Designing a minibinder against 8-oxo-dGTP diphosphatase from Bacillaceae

Target sequence: MYSQTLCFLMKEDKLLMLNRNRAPGRGLWNGVGGKMEEEEDRTQCVIREVEEETGITIDPSEFIYKGIVEWEVEEKYADGMYIYFVCLPDDFHYPTPLKVDEGILEWKRKSWLLEERNPGVGGMIPYYLPNVLQEPSVIRHKFIVHNEQVTRYEYFKMEEQLYKRDQ

Starting binder: GFMGLLKKSFEDLTPDERMELVDVATEMKKKVDAGDPAVDPDFLAQFEALMDYLSDNYDQFMLFFIENEKFESVEKLKDLFN

A model of the two together, with the target as the first chain:
């Protein structure tokens, strides 16, 4: 069971991205999210974190669970996060750039975020984000990291009954 | 004081000093979160300086702790930036 969530909010061809002002991932564009609180499940966490970081309150039914990103570091330490997606109405009004406590929120074009070797995003996003945006199935993404570099990536579809039991 | 340690580069810190900085930050955060009367403007300024140092060197601290199997320190560092 992983202890954090990450959510990508999309309107038309743009994602609402957070450029974080502190570690981990300082200065990089990422989704919104954070660590689960005690007695909080992953769905409660993602709803709370989206509201806290953006001020947007989203009906729980609008969150689409996209699966898991997990990584192993130096063959000694493993971690991961639950990934969610929200498709906002085309007329949703949310002006950016917007300074928040956690950094700067800004609408970023999908095409820019998906550019090969984009230095504005972390090393894992280019591998898994295409599936978050395009793949209807729930996916487990697996990374091996050495010296802060992704050295192996693989992914596979998750069986529906495994993720619906939601631990 | 730990403030003198913040003048060193990460590479110049000893293993014990690296663990000490994370332990001190953890204890200071507990006092801030609890509203401890010892938390005054000097305390907060020192806490923020330490947090900035840890943030600036986050990946180096994490890699050091992982490679040396200091997993309690890994979790402490993650919790500081939760």
């Amino acid at each position: 069971m992983y202890s954090q969530t990450l959510c990508f909010l999309m309107k038309e061809d743009k994602l609402l991205m957070l450029n974080r002002n502190r570690a981990p991932g300082r200065g990089l564009w990422n989704g919104v999210g954070g660590k689960m609180e005690e007695e909080e499940d992953r769905t409660q966490c993602v709803i709370r974190e989206v509201e806290e970081e953006t001020g947007i309150t989203i009906d729980p039914s609008e969150f689409i669970y996209k699966g898991i990103v997990e990584w192993e570091v130096e063959e000694k330490y493993a971690d991961g996060m639950y990934i969610y997606f929200v498709c906002l109405p085309d007329d949703f009004h949310y002006p950016t750039p917007l300074k928040v406590d956690e950094g700067i929120l800004e609408w970023k074009r999908k095409s820019w975020l998906l550019e090969e070797r984009n230095p504005g995003v972390g090393g894992m996003i280019p591998y898994y984000l295409p599936n978050v945006l395009q793949e209807p199935s729930v996916i487990r993404h697996k990374f091996i990291v050495h010296n802060e570099q992704v050295t192996r990536y693989e992914y596979f579809k998750m069986e529906e009954q495994l993720y619906k039991r939601d631990q | 004081g730990f403030m003198g340690l913040l003048k060193k580069s990460f590479e110049d810190l000893t293993p014990d000093e690296r663990m000490e900085l994370v332990d001190v930050a953890t204890e200071m955060k507990k006092k801030v979160d609890a509203g401890d009367p010892a938390v005054d403007p000097d305390f907060l300024a020192q806490f923020e300086a330490l947090m900035d140092y840890l943030s600036d060197n986050y990946d180096q601290f994490m890699l050091f702790f992982i490679e040396n199997e200091k997993f309690e320190s890994v979790e402490k560092l993650k919790d500081l930036f939760n």

All structures and outcomes here are computed, from predicted complexes assessed at the interface, and none is measured.

1. What happens with E67R, when the binder's Glu67 lies near the like charge of the target's Glu74 and makes a backbone hydrogen bond to its Lys76? The candidate ranks far worse than the starting design, which remains the running best. The binder can no longer be placed reliably. Reversing the charge might have relieved a repulsion, so the contacts do not explain this result.

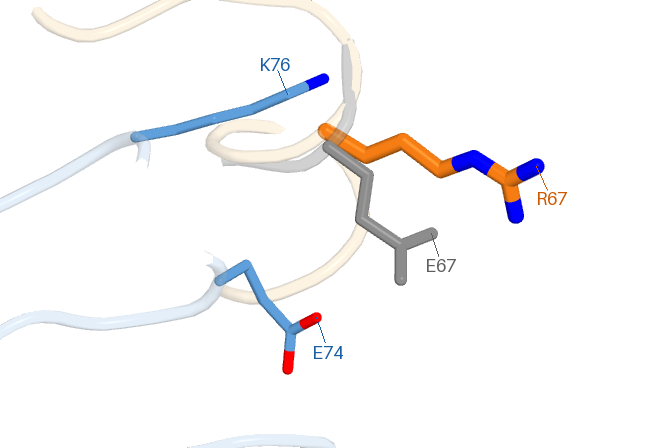
E67R is laid onto the earlier pose beside target Glu74 and Lys76, with the old side chain gray, the new one orange and target residues blue. Dashes in these pictures mark polar contacts in a single prediction; only those that persist from model to model count as bonds in the text.

2. The binder's Tyr58, in helix 3, rests against the target's Ala23 and Pro24, so how does Y58M fare? The modelled interface deteriorates sharply, and the substitution is dropped. No dependable arrangement emerges. Methionine is hydrophobic, but its flexible chain probably cannot replace a broad, flat ring against proline.

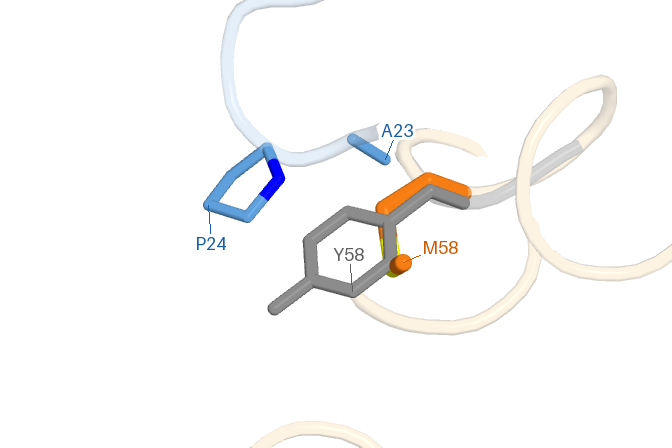
Y58M is overlaid on the earlier pose, with target Ala23 and Pro24.

3. What of E67Y+K78I? Binder Glu67 neighbors target Glu74 and Lys76, while binder Lys78, in helix 4, hydrogen-bonds to target Tyr77 and forms a salt bridge with target Asp79. The pair ranks far below the running best, and the binder's position becomes uncertain. Isoleucine can make neither of lysine's polar interactions, a plausible cost, though this candidate cannot separate the two substitutions.

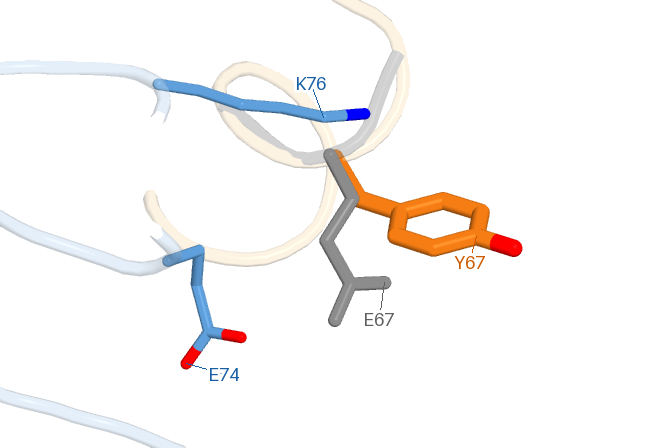
E67Y appears on the earlier pose, near target Glu74 and Lys76.

4. Binder Val74 sits against the ring of target Tyr77; what does V74E do there? It is expected to reduce affinity greatly and is not kept. The prediction settles on no clear binding mode. A likely reason is that burying a carboxylate against an aromatic ring strips away its water and offers little in return.

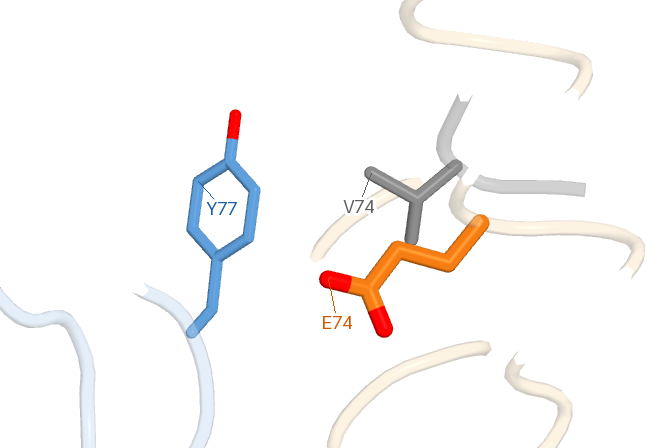
V74E is shown with target Tyr77.

5. How does K78Q alone affect the design, given that binder Lys78 links to target Tyr77 and Asp79? This candidate ranks much worse, with no trustworthy placement, and lysine stays. Glutamine can still donate hydrogen bonds, but it is shorter and uncharged. As with the earlier isoleucine, the result suggests that this site needs a positive charge that reaches the target's aspartate.

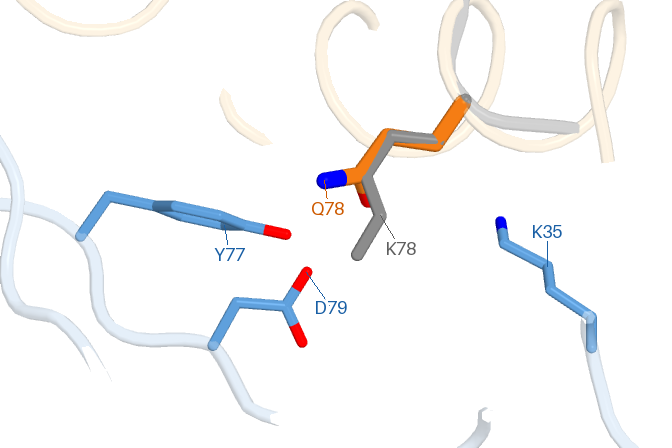
K78Q is superimposed on the earlier pose, alongside target Lys35, Tyr77 and Asp79.

6. Binder Glu75 hydrogen-bonds to target Tyr77, and binder Phe81 lies against target Arg22 and Ala23. What follows from E75Y+F81Y? The modelled interface deteriorates badly, and neither substitution is carried forward. The docking is too uncertain to read. Losing the carboxylate at 75 or adding a hydroxyl at 81 could each be responsible.

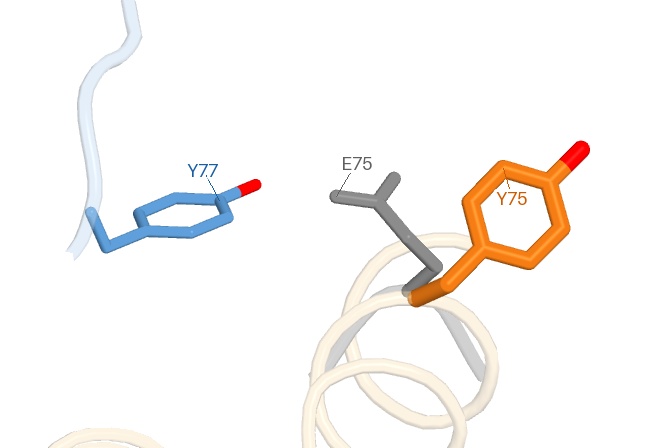
E75Y is drawn on the earlier pose with target Tyr77.

7. Where does K70E+N82I lead, when the binder's loop residue Lys70 has no lasting target contact and its terminal Asn82 touches target Lys35? The candidate ranks better and becomes the running best. Glu70 also makes no lasting contact, whereas Ile82 keeps Lys35 and adds the target's Gln4 and Pro24. A branched hydrocarbon plausibly suits the proline ring and the nonpolar stretches of the other side chains. Still, the two changes come together, so neither can claim the gain alone.

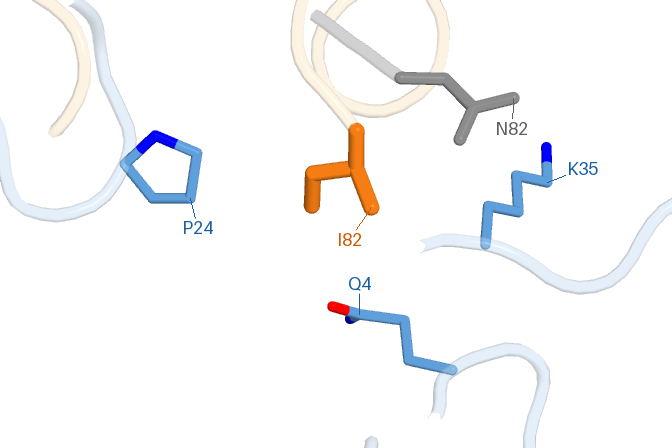
N82I is shown among target Gln4, Pro24 and Lys35.

8. What comes of E48Y, at a position in binder helix 3 where glutamate forms a salt bridge with target Arg22? A large drop in affinity is predicted, so Glu48 stays. Tyr48 finds no consistent partner on the target. Aromatic rings can stack with arginine, but here the ion pair appears to be lost without any replacement.

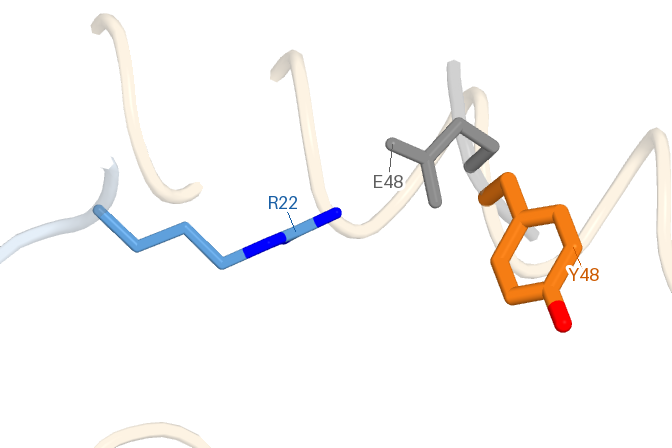
E48Y is shown with target Arg22.

9. Binder Phe81 covers target Arg22 and Ala23, so what is the effect of F81V by itself? It ranks far worse than the running best, and the complex is no longer predicted with confidence. Valine is nonpolar too, but probably too short to cover the same surface, and it has no aromatic face to offer the arginine.

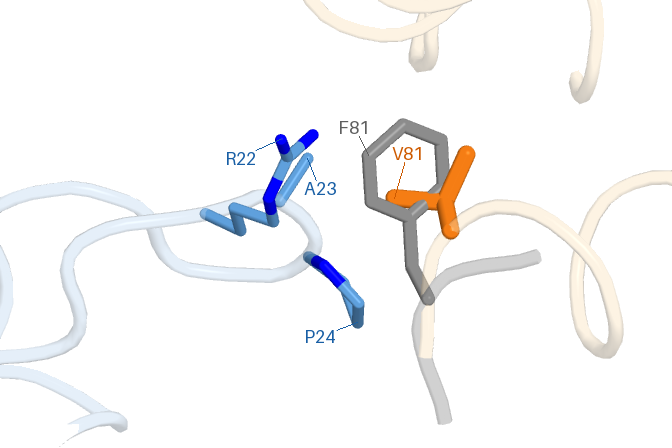
F81V is shown beside target Arg22, Ala23 and Pro24.

10. How does the design respond to D52F, where binder Asp52 makes another salt bridge to target Arg22? The modelled interface deteriorates greatly, and the substitution is discarded. The binder adopts a different pose, with Phe52 against target Pro119. The aspartate's charge presumably helps hold the original orientation, and the new hydrophobic contact does not make up for it.

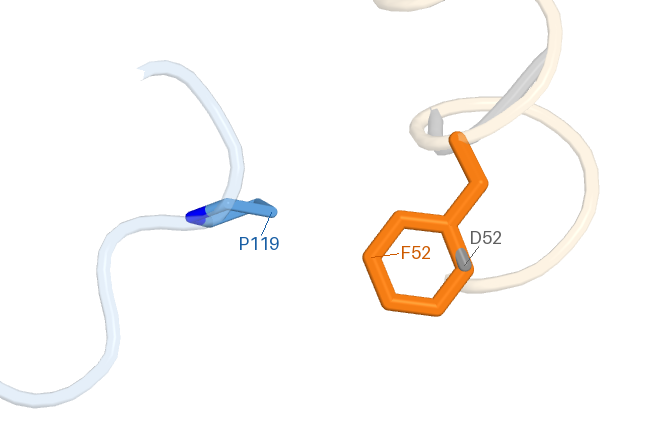
D52F is shown near target Pro119, with the old binder laid onto the new pose.

11. What does Y58S do to the contact between binder Tyr58 and target Ala23 and Pro24? The candidate ranks much worse and is set aside, its placement unresolved. Serine keeps a hydroxyl but gives up the ring. Taken with the methionine result, this suggests that the target's loop wants an aromatic surface, which neither polarity nor hydrophobicity alone supplies.

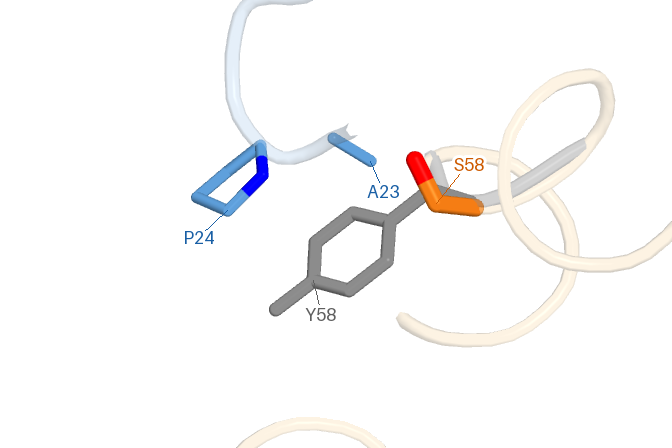
Y58S is placed on the earlier pose, next to target Ala23 and Pro24.

12. Binder Met19, in helix 2, has no persistent contact with the target; what difference does M19K make? It is expected to enhance affinity, and it joins K70E+N82I in the running best. Lys19 makes no persistent contact either, so the contacts do not explain the gain. An indirect effect on the binder's fold or overall charge is possible.

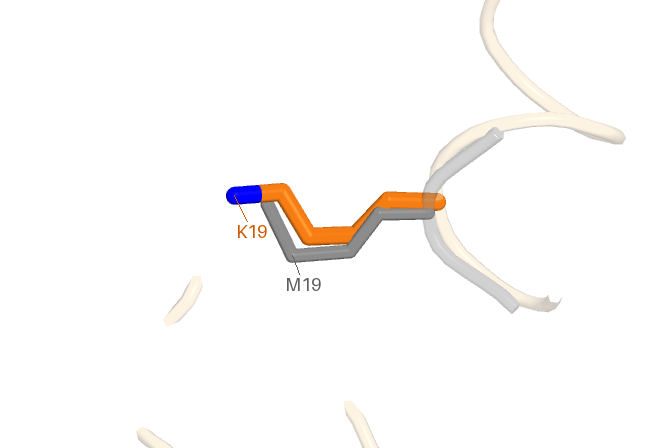
M19K is shown with no target residue close enough to be drawn.

13. What does E67R do in the present running best, where binder Glu67 still faces target Glu74 and makes its backbone hydrogen bond to target Lys76? This time the modelled interface improves, and Arg67 is carried forward. It keeps the backbone bond, lies against Glu74 in a salt bridge, and hydrogen-bonds to target Asn147. Elsewhere, binder Asp52 gains a salt bridge with target Arg26. Turning repulsion into attraction is the likely benefit. Since the same substitution ranks far worse in the starting design, its predicted effect depends on the rest of the sequence, though which intervening change matters is unclear.

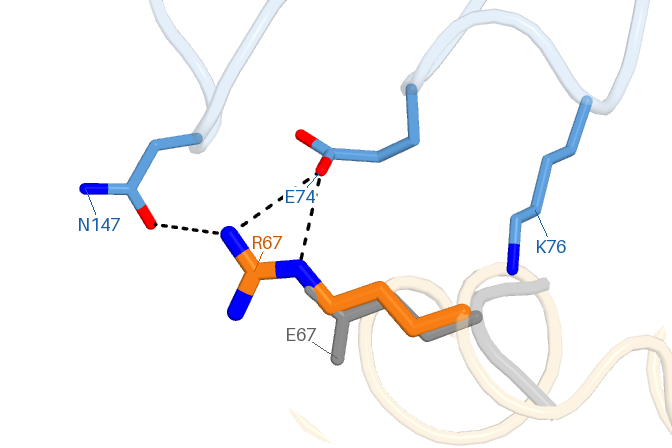
E67R is shown with target Glu74, Lys76 and Asn147.

14. How does E75M turn out, given the hydrogen bond from binder Glu75 to target Tyr77? Predicted affinity falls steeply, and glutamate is retained. The binder has no well-defined position. Methionine has similar reach but is a poor hydrogen-bond acceptor, which suggests that the carboxylate is what matters here.

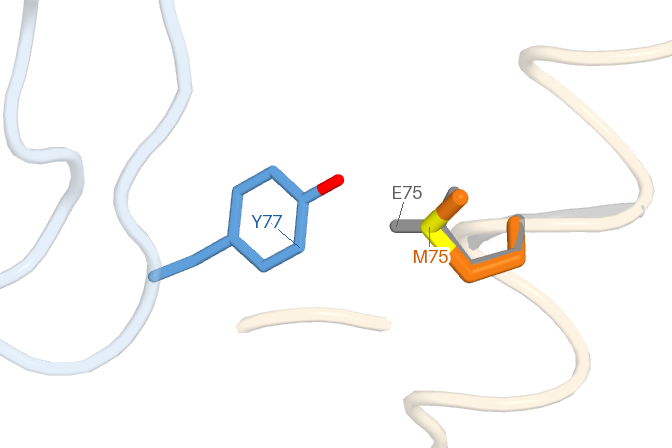
E75M is overlaid on the earlier pose beside target Tyr77.

15. Binder Phe71 lies against target Lys76 and Tyr77, and binder Glu75 hydrogen-bonds to that same tyrosine. What happens with F71H+E75R? The pair ranks far worse and is dropped, with no reliable complex predicted. Histidine is smaller and more polar than phenylalanine, and arginine cannot accept a hydrogen bond as glutamate does. Either could be costly, although every candidate lacking Glu75 has fared poorly.

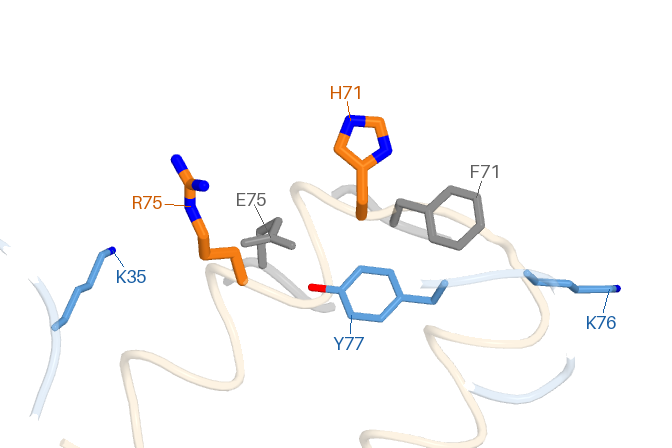
F71H+E75R is laid onto the earlier pose, with target Lys35, Lys76 and Tyr77.

16. What is the effect of R67L, where binder Arg67 pairs with target Glu74 and has hydrogen bonds to target Lys76 and Asn147? The candidate ranks worse, so arginine stays. Leu67 still touches Glu74, but the salt bridge and hydrogen bonds disappear. Binder Ile66 loses contact with target Glu74, and binder Glu69 no longer nestles against target Lys76. Meanwhile binder Asp52 switches from target Arg26 to Arg22, which binder Ser55 now touches too. Removing the repulsion thus seems to be only part of arginine's advantage here; its polar bonds probably count as well.

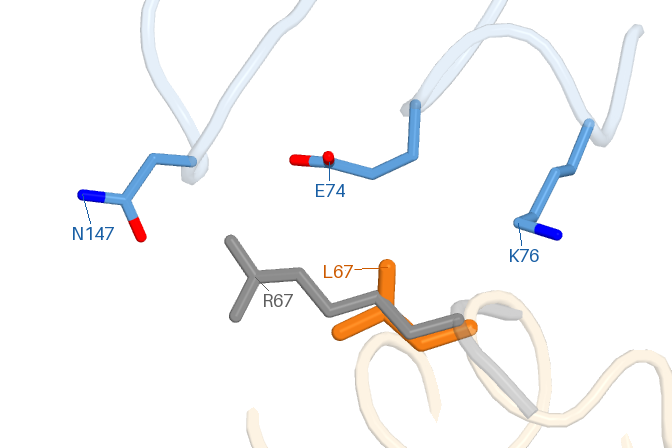
R67L is shown with target Glu74, Lys76 and Asn147.

The best design overall is candidate 13, carrying M19K+E67R+K70E+N82I. It ranks far better than the start, and its interface is predicted with confidence.

Final binder: GFMGLLKKSFEDLTPDERKELVDVATEMKKKVDAGDPAVDPDFLAQFEALMDYLSDNYDQFMLFFIRNEEFESVEKLKDLFI

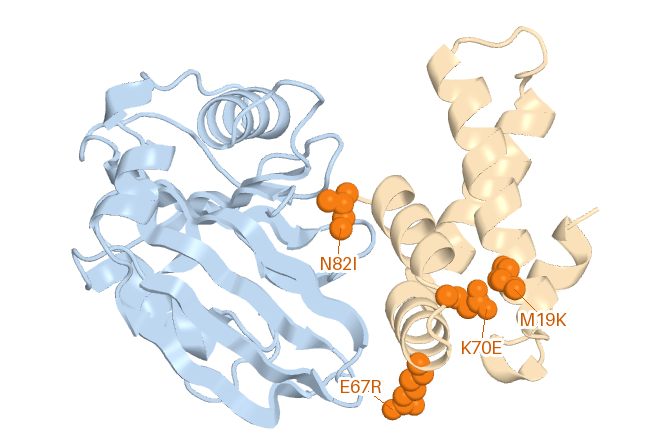
The whole final complex is shown with the target pale blue, the binder pale orange and the side chains that differ from the start as orange spheres.

What does this target want from a binder? The predictions favor an interface carried by binder helices 3 and 4. Along the target's loop from Arg22 to Arg26, they favor acids at binder positions 48 and 52 to meet the arginines, supported by the untested Asp56, and aromatic rings at 58 and 81 over Arg22, Ala23 and Pro24. Around target Tyr77, they favor nonpolar valine at binder position 74, glutamate at 75 as a hydrogen-bond partner, and lysine at 78 reaching to target Asp79. Binder Phe71 also covers this region, though it is never changed alone.

Arginine at binder position 67 suits target Glu74 and Asn147, but is favored only in the later sequence. Ile82 broadens the contact at the binder's end, with its benefit not separated from that of Glu70, and Lys19 helps for no visible reason. The predictions argue against replacing the rings at 58 and 81 with nonaromatic side chains, placing a charge at binder position 74, or trading established salt bridges and hydrogen bonds for hydrophobic bulk.